Interviewer: What is the target?

Designer: A head-tail adaptor protein from Caldilinea sp., possibly just one domain of it.

Interviewer: The binder is a nanobody, and both chains are numbered sequentially, without an antibody numbering scheme.

Target: MASSVVGKNQAATAFNKVWRMLGKPTLSIVVPISEWVLPTGVNYSRHYDQFVDENGVAVNVDWASQPSLSSPFLTRQAPRSVRLQLPGQSTVNEMTVVLPWSSIAQERIAAAWGVNINGQIYRVRSWECQPAGVDDPASIAVQLAEENR

Starting nanobody: QVQLQESGGGLVQAGGSLRLSCAASGRTFSSYAIGWFRQAPGKEREFVATVGPFSGTTVYADFVKGRFTLSRDNAKNMVYLQMNSLKPEDTAVYYCGASRAPINNFSEDNVDYWGQGTQVTVSS

A model of the two together, with the target as the first chain:
């Protein structure tokens, strides 16, 4: 117990030091769909989990028009651009980021629609508290995959 | 996997106030919008108000027009409907519901979980 508290405090201090050195980078956590306000004439199809117009035709709703919440972050693994592209397949950037832990931050990541970093939207593939299995973790590691068109 | 329980209903004179509560339990309360519907005898269930999980965004039906205020306390897993200036027309069973649908698309058909309801009776 005492050594885990010391380790958490050291991890938080190390995070803040690097974070300040890198110019205090932030990301935006895009709120879950339950916070979204749809444009007139657009409905949510629960059955197909998609947005549809008045004729039932699928439409896109711009995530950028929806609310978001700011968080500090550091990149643990730089985006791996698609250096090994396969013919005929869409390619995506994947990256891992680390956020400071709080119970609120954990809830936000668990419910997020996506994460915006410098105008690029990512979907949350997975997340893990670090260390795992404790009540008061130091950080949240989040695995992101770029969402293109 | 969300359970909802309403409370706070009762009998009140016209012009009076009541505060309804919706207690939520279950795994992922924070990803749901929580809203209230009401149903008078012989009528269809109608939307009253809803509040989103993150920013506290609220949407109200036109008939409430500033008389009702919806609030959410995620730490307590509670949603509160403060009803002021009550009218006999407000007499109904009030239900809370949880949905992942967009806040302005919160309808009876896309509610995932319902509470059992609480009776509100407004006498003249």
């Amino acid at each position: 117990m005492a050594s885990s508290v010391v380790g958490k405090n050291q991890a938080a201090t190390a995070f803040n030091k690097v974070w300040r050195m890198l110019g205090k980078p932030t990301l935006s956590i895009v709120v879950p769909i339950s916070e979204w306000v749809l444009p007139t004439g657009v409905n949510y199809s629960r059955h197909y989990d998609q947005f549809v117009d008045e004729n039932g035709v699928a439409v896109n709703v711009d995530w950028a028009s929806q609310p978001s919440l700011s968080s500090p972050f550091l990149t643990r693994q730089a985006p791996r651009s698609v250096r090994l592209q396969l013919p005929g397949q869409s390619t995506v950037n994947e990256m891992t980021v680390v956020l400071p832990w709080s119970s609120i931050a954990q809830e936000r990541i668990a419910a997020a629609w996506g994460v915006n970093i410098n105008g690029q939207i990512y979907r949350v593939r997975s997340w893990e508290c670090q260390p795992a299995g404790v009540d008061d973790p130091a950080s949240i590691a989040v695995q992101l995959a770029e969402e293109n068109r | 996997q969300v359970q909802l329980q309403e409370s706070g209903g009762g009998l009140v004179q016209a012009g009076g106030s009541l505060r309804l509560s919706c207690a939520a339990s279950g795994r992922t309360f924070s990803s749901y919008a929580i809203g209230w519907f009401r149903q008078a005898p012989g009528k269809e269930r109608e939307f009253v108000a809803t509040v989103g999980p993150f920013s506290g965004t609220t949407v109200y039906a036109d008939f409430v027009k500033g008389r009702f205020t919806l609030s959410r306390d995620n730490a307590k897993n509670m949603v509160y409907l403060q009803m002021n200036s009550l009218k006999p027309e407000d007499t109904a069973v009030y239900y809370c519901g949880a949905s992942r649908a967009p806040i302005n698309n919160f309808s009876e058909d896309n509610v995932d979980y319902w509470g059992q309801g609480t009776q509100v009776t407004v006498s003249s």

Where does it sit?

Designer: Mainly along target residues V31 to L38, with R108 and A111 on one side and N43, Y44 and R46 on the other. CDR1 and CDR2 meet the first side, CDR3 the second. All structures and binding changes here are computed predictions, not measurements. Each variant is compared with the template, the best design so far.

Interviewer: Does A33T leave the predicted affinity intact?

Designer: No, it drops sharply. In CDR1, A33 only grazes target S34. Threonine adds a branch that may not fit, but the variant has no reliable pose to confirm that.

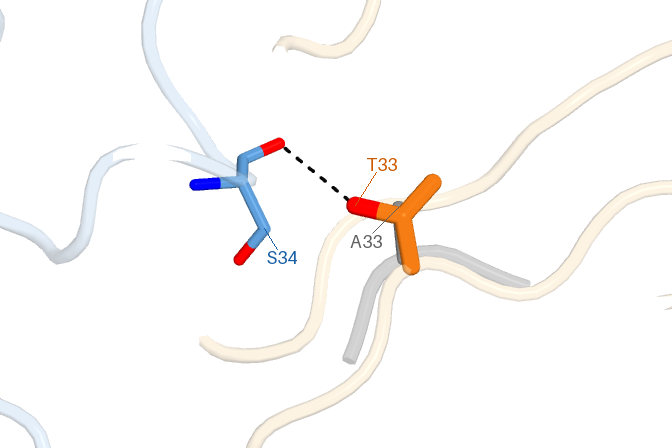
A33T near target S34, with the old side chain gray, the new one orange and the target blue. The close-ups each come from a single predicted structure, whose polar contacts are dashed; the description keeps to bonds found in a majority of the models.

Interviewer: With P102I, N104I and N105R together, is predicted binding tighter or looser?

Designer: Far looser, with no dependable placement. In CDR3, P102 rests against target I33, W36, L38 and Y44, while N104 and N105 hydrogen bond to the backbone of target L38 and Y44. The edits remove a rigid ring and both amides, so I can't single one out.

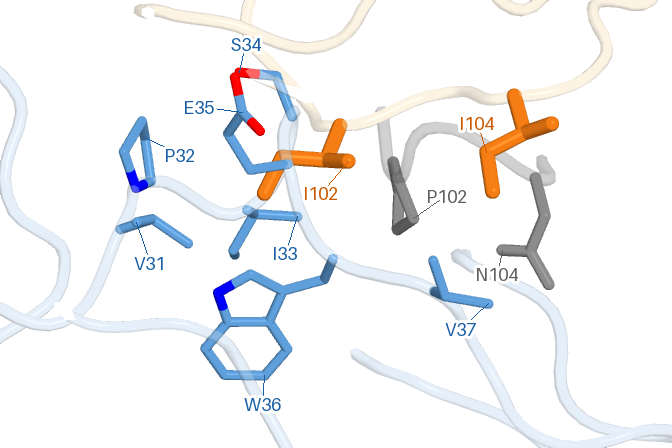
P102I and N104I, overlaid on the template's pose, near target V31 through V37.

Interviewer: Does the G52D variant lose predicted affinity?

Designer: Yes, a great deal, and its position becomes uncertain. G52 in CDR2 lies at the fringe of target S34 and E35. Aspartate would put a negative charge beside that glutamate, so repulsion is plausible.

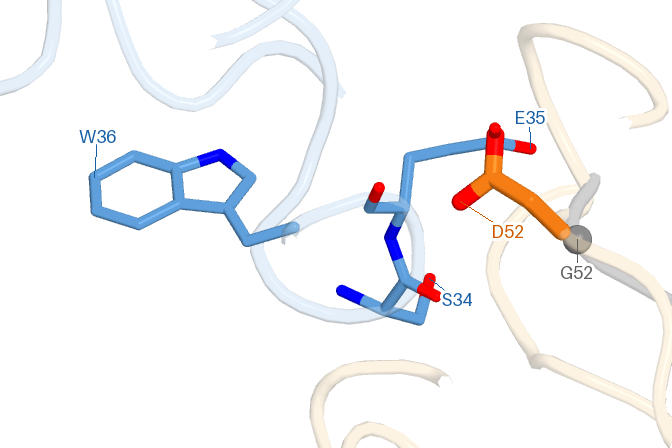
G52D, overlaid on the template's pose, near target S34, E35 and W36.

Interviewer: Does predicted binding survive I103T?

Designer: No, it weakens greatly, leaving no trustworthy pose. I103 in CDR3 forms a backbone hydrogen bond with target W36 and leans on V37. Threonine is smaller and more polar, and perhaps supports that pairing poorly.

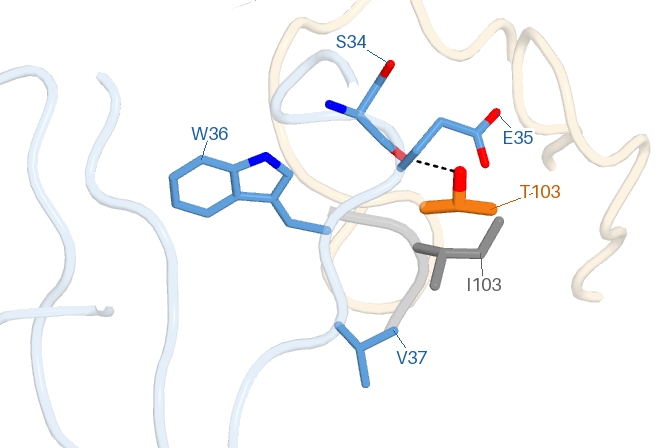
I103T beside target S34, E35, W36 and V37.

Interviewer: Would S30G, Y32R and S55G make the binder better?

Designer: Probably, yes: predicted binding improves, and this becomes the template. CDR1 positions 30 and 32 have only marginal contact before and after. In CDR2, S55G gives up its hydrogen bonds to target E35, and F54 stops packing against that residue. However, binder T57 gains a backbone hydrogen bond to E35, and I103 gains one to target S34. The loops may be settling differently, but no single edit can take the credit.

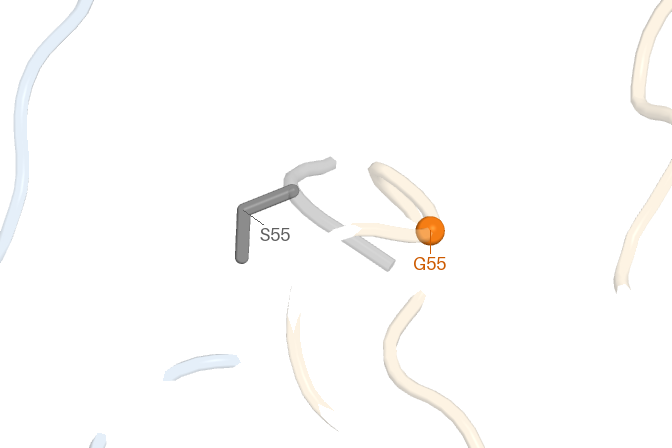
S55G, with the old binder overlaid on the new pose and no target residue close enough to draw.

Interviewer: Does N110E leave the computed affinity intact?

Designer: No, it drops. Binder N110, in CDR3, lies against target Y44 and R46. Glutamate gains a salt bridge and a backbone hydrogen bond with R46 but leaves Y44, as does binder A101. Binder F54 also trades target L69 and A111 for E107. The new charge pair apparently doesn't cover those losses.

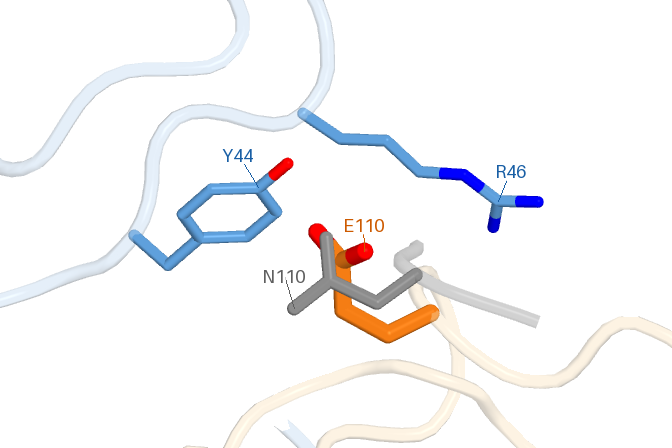
N110E beside target Y44 and R46.

Interviewer: Is I103L predicted to bind more tightly or more loosely than the template?

Designer: Much more loosely. Leucine keeps the backbone bond to target W36 and touches S34, E35 and V37, but the backbone bond to S34 disappears, and binder N105 loses target L38. Isoleucine's branching near the backbone may help hold an extended shape, though threonine suggests that branching alone isn't enough.

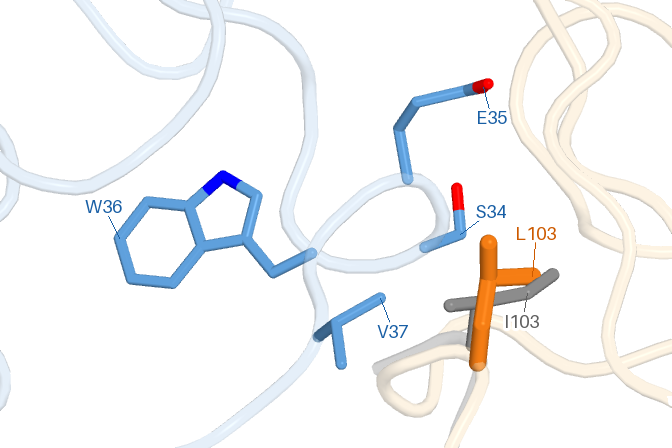
I103L beside target S34, E35, W36 and V37.

Interviewer: Does N105K lose affinity in the prediction?

Designer: No, affinity is about preserved, and the template stays. Lysine still touches target L38 and replaces the hydrogen bond to Y44's backbone with bonds to N43 and V42's backbone. Binder P102 loses target W36, while I103 picks up E35. It looks like an even trade.

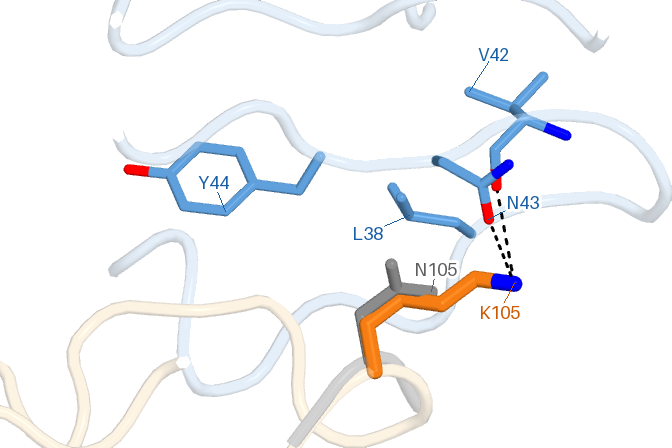
N105K among target L38, V42, N43 and Y44.

Interviewer: Does modelled binding survive N110D?

Designer: No, it weakens severely, with no reliable pose. Aspartate is nearly asparagine's shape, so charge is the suspect, despite target R46 nearby. Binder D112 already pairs with that arginine, and a second acid may be unwelcome, which would also fit N110E.

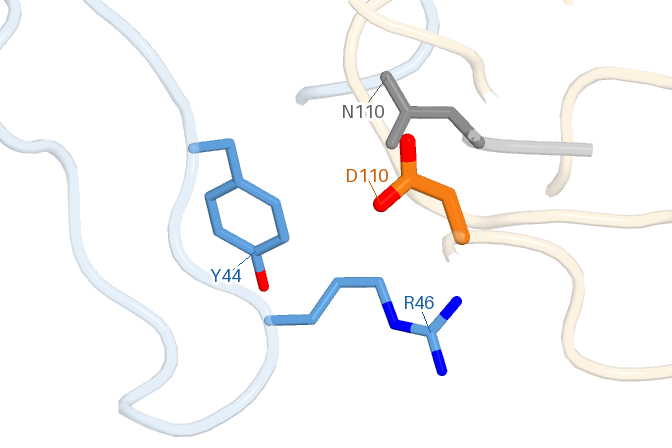
N110D beside target Y44 and R46.

Interviewer: Would G52P make the binder better?

Designer: Probably, yes. Predicted binding improves, so we carry it forward. Proline packs against target E35, which glycine hardly reached. Binder F54 gains target E35 and E107 while leaving V31 and L69, and binder T57 loses its bond to E35. An uncharged ring may steady CDR2 without the repulsion suspected for aspartate.

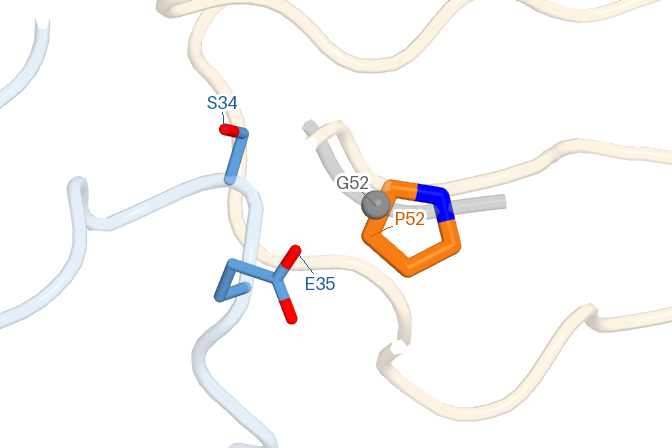
G52P beside target S34 and E35.

Interviewer: On this template, does N110D leave the predicted affinity intact?

Designer: No, it again falls steeply, and the placement is uncertain. Here binder N110 contacts only target R46, so lost Y44 packing is unlikely to be the whole explanation for the trouble with acids.

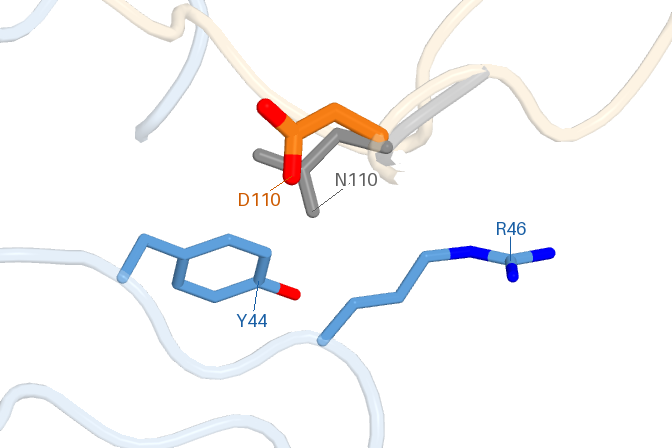
N110D, overlaid on the template's pose, near target Y44 and R46.

Interviewer: Do A101K, P102L and N105L make predicted binding tighter or looser?

Designer: Far looser, without a credible pose. All three original residues touch target Y44, and N105 bonds to its backbone. Added bulk, a freer loop or the missing hydrogen bond could each be responsible.

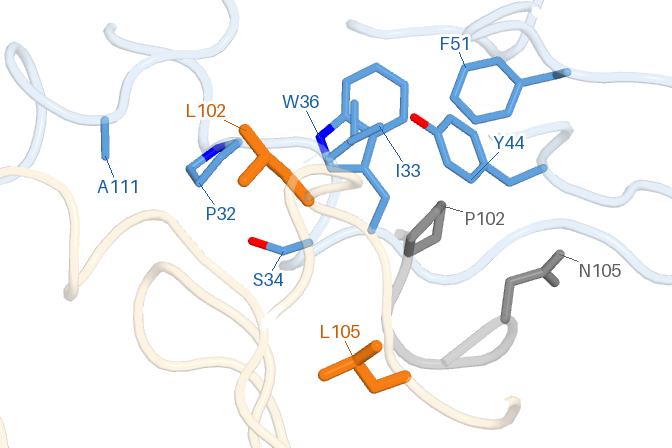
P102L and N105L, overlaid on the template's pose, near target I33, W36, Y44 and F51.

Interviewer: Does a variant with P52G, P53G and I103L lose predicted affinity?

Designer: Yes, it does. Both CDR2 prolines pack against target E35; afterwards G52 merely brushes it and G53 offers a backbone hydrogen bond. L103 keeps the bond to target W36. Despite new bonds to target N43 and R46, binder G56 and R100 lose theirs to target E35 and S34. Flexibility may cost something, but the contacts don't explain why this loss is milder than with I103L alone on the earlier template.

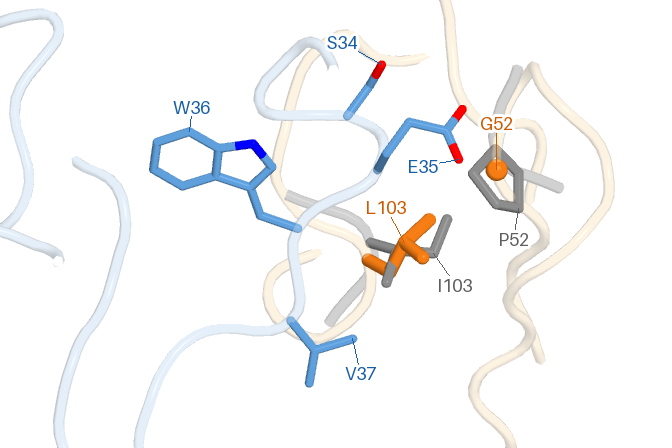
I103L and P52G near target S34, E35, W36 and V37.

Interviewer: Does predicted binding survive S31I, G55L and D112N?

Designer: No, it weakens drastically, and no pose is convincing. In the template, binder S31 bonds through its backbone to target S34 and touches A111, G55 skirts target E35, and D112 forms a salt bridge with target R46. The edits add bulk twice and remove that charge, and their effects can't be separated.

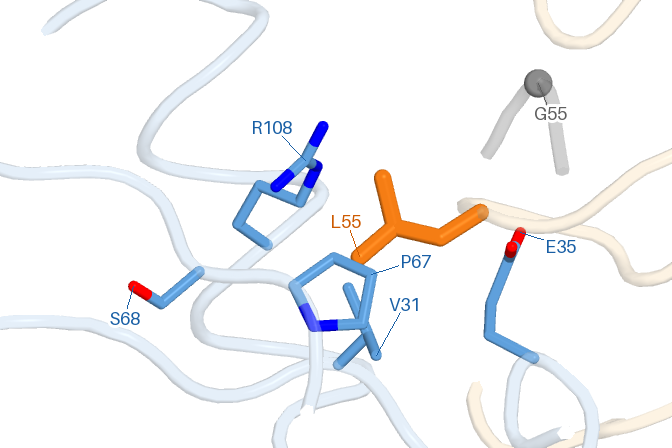
G55L, overlaid on the template's pose, near target V31, E35, P67, S68 and R108.

Interviewer: Would A101L make the binder better?

Designer: Probably not; the prediction looks far worse, with no settled pose. Alanine's methyl group sits against target Y44. Leucine is hydrophobic too, so I suspect a lack of room, which could also apply to the earlier lysine.

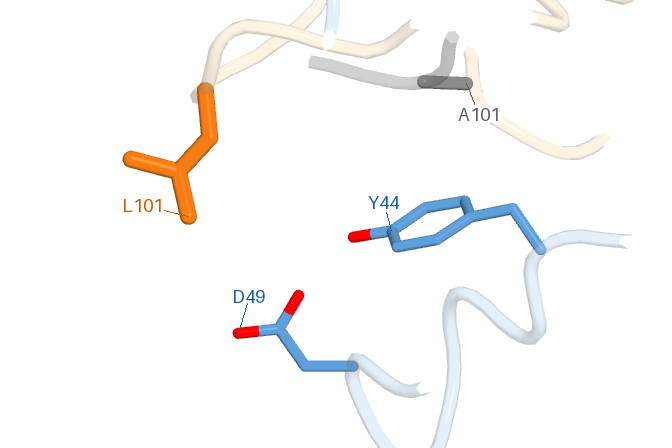
A101L, overlaid on the template's pose, near target Y44 and D49.

Interviewer: Does G30S leave the modelled affinity intact?

Designer: Yes, essentially, and the template keeps glycine. G30 skims target A111, and serine skims target A110 as well. This edge position seems indifferent between the two, hinting that S30G contributed little earlier.

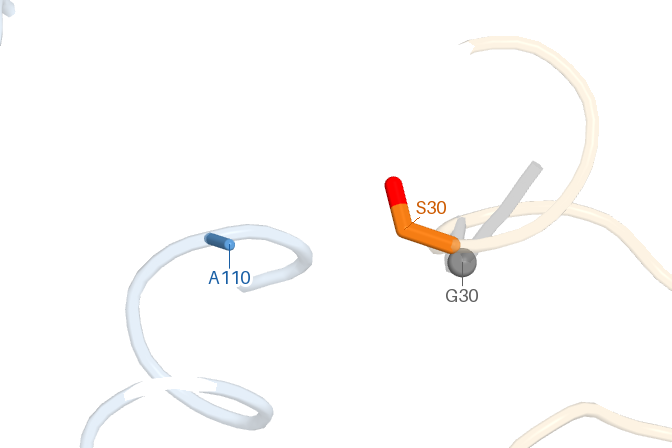
G30S near target A110.

Interviewer: Is F54T expected to bind more tightly or more loosely?

Designer: Much more loosely. The CDR2 phenylalanine spans target P32, E35, E107, R108 and A111. Threonine keeps the backbone hydrogen bond to E35 and adds a side-chain one, but reaches none of the others, and binder R100 loses its bond to target S34. One more hydrogen bond apparently can't replace the ring's broad packing.

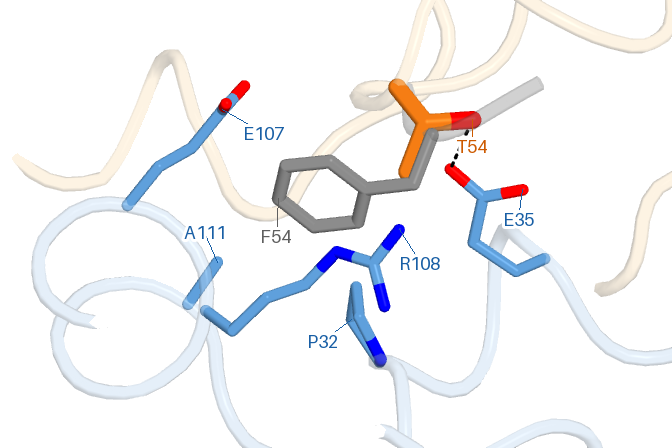
F54T among target P32, E35, E107, R108 and A111.

Interviewer: Does G56Y lose predicted affinity?

Designer: No, it gains, and becomes the template. Glycine at this CDR2 position offers only a backbone hydrogen bond to target E35. Tyrosine keeps it, packs against target V31, E35, P67 and R108, and hydrogen bonds to R108. Binder G55 also bonds to E35 and T57 reaches target V37, although binder R100 and N105 lose contacts with target S34 and N43. The ring seems to cover unused surface, with its hydroxyl suited to the polar rim.

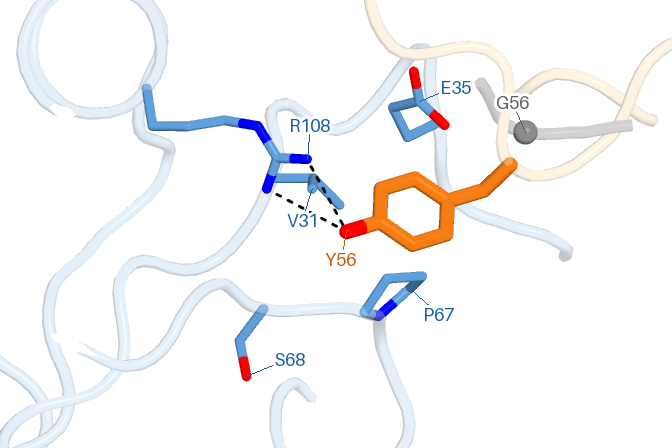
G56Y among target V31, E35, P67, S68 and R108.

Interviewer: Which design is best overall?

Designer: That one, carrying S30G, Y32R, G52P, S55G and G56Y. It is predicted to bind far better than the start, with a confidently modelled interface.

Final nanobody: QVQLQESGGGLVQAGGSLRLSCAASGRTFGSRAIGWFRQAPGKEREFVATVPPFGYTTVYADFVKGRFTLSRDNAKNMVYLQMNSLKPEDTAVYYCGASRAPINNFSEDNVDYWGQGTQVTVSS

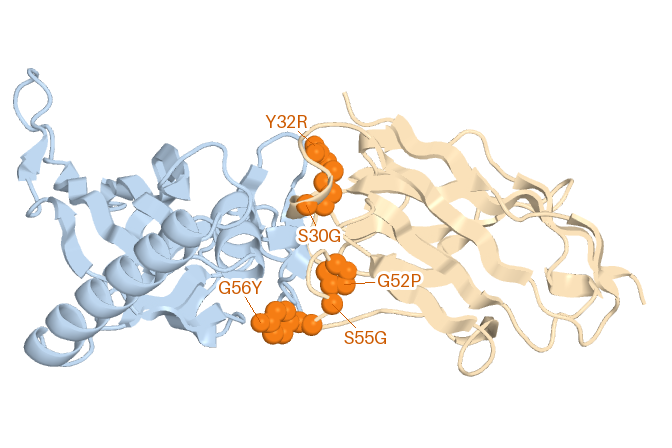
The final complex, with the target pale blue, the binder pale orange and side chains that differ from the start as orange spheres.

Interviewer: What does this target want from a binder?

Designer: The predictions favor a CDR2 wrapped around target E35, with proline packing at 52 and 53 and backbone hydrogen bonds from 54 through 56. They favor aromatic rings at binder 54 and 56, covering the surface around target V31, P32, P67, R108 and A111.

In CDR3, they favor a small residue at 101 against target Y44, and isoleucine at 103, pairing its backbone with target S34 and W36. Binder 105 accepts asparagine or lysine, both hydrogen bond donors. P102, N104 and the D112 salt bridge to target R46 persist throughout the templates, though none is tested alone.

The predictions argue against acids at binder 52 and 110, threonine at 33 or 54, leucine at 101, and either leucine or threonine at 103. Here, an added salt bridge or hydrogen bond doesn't appear to repay lost packing.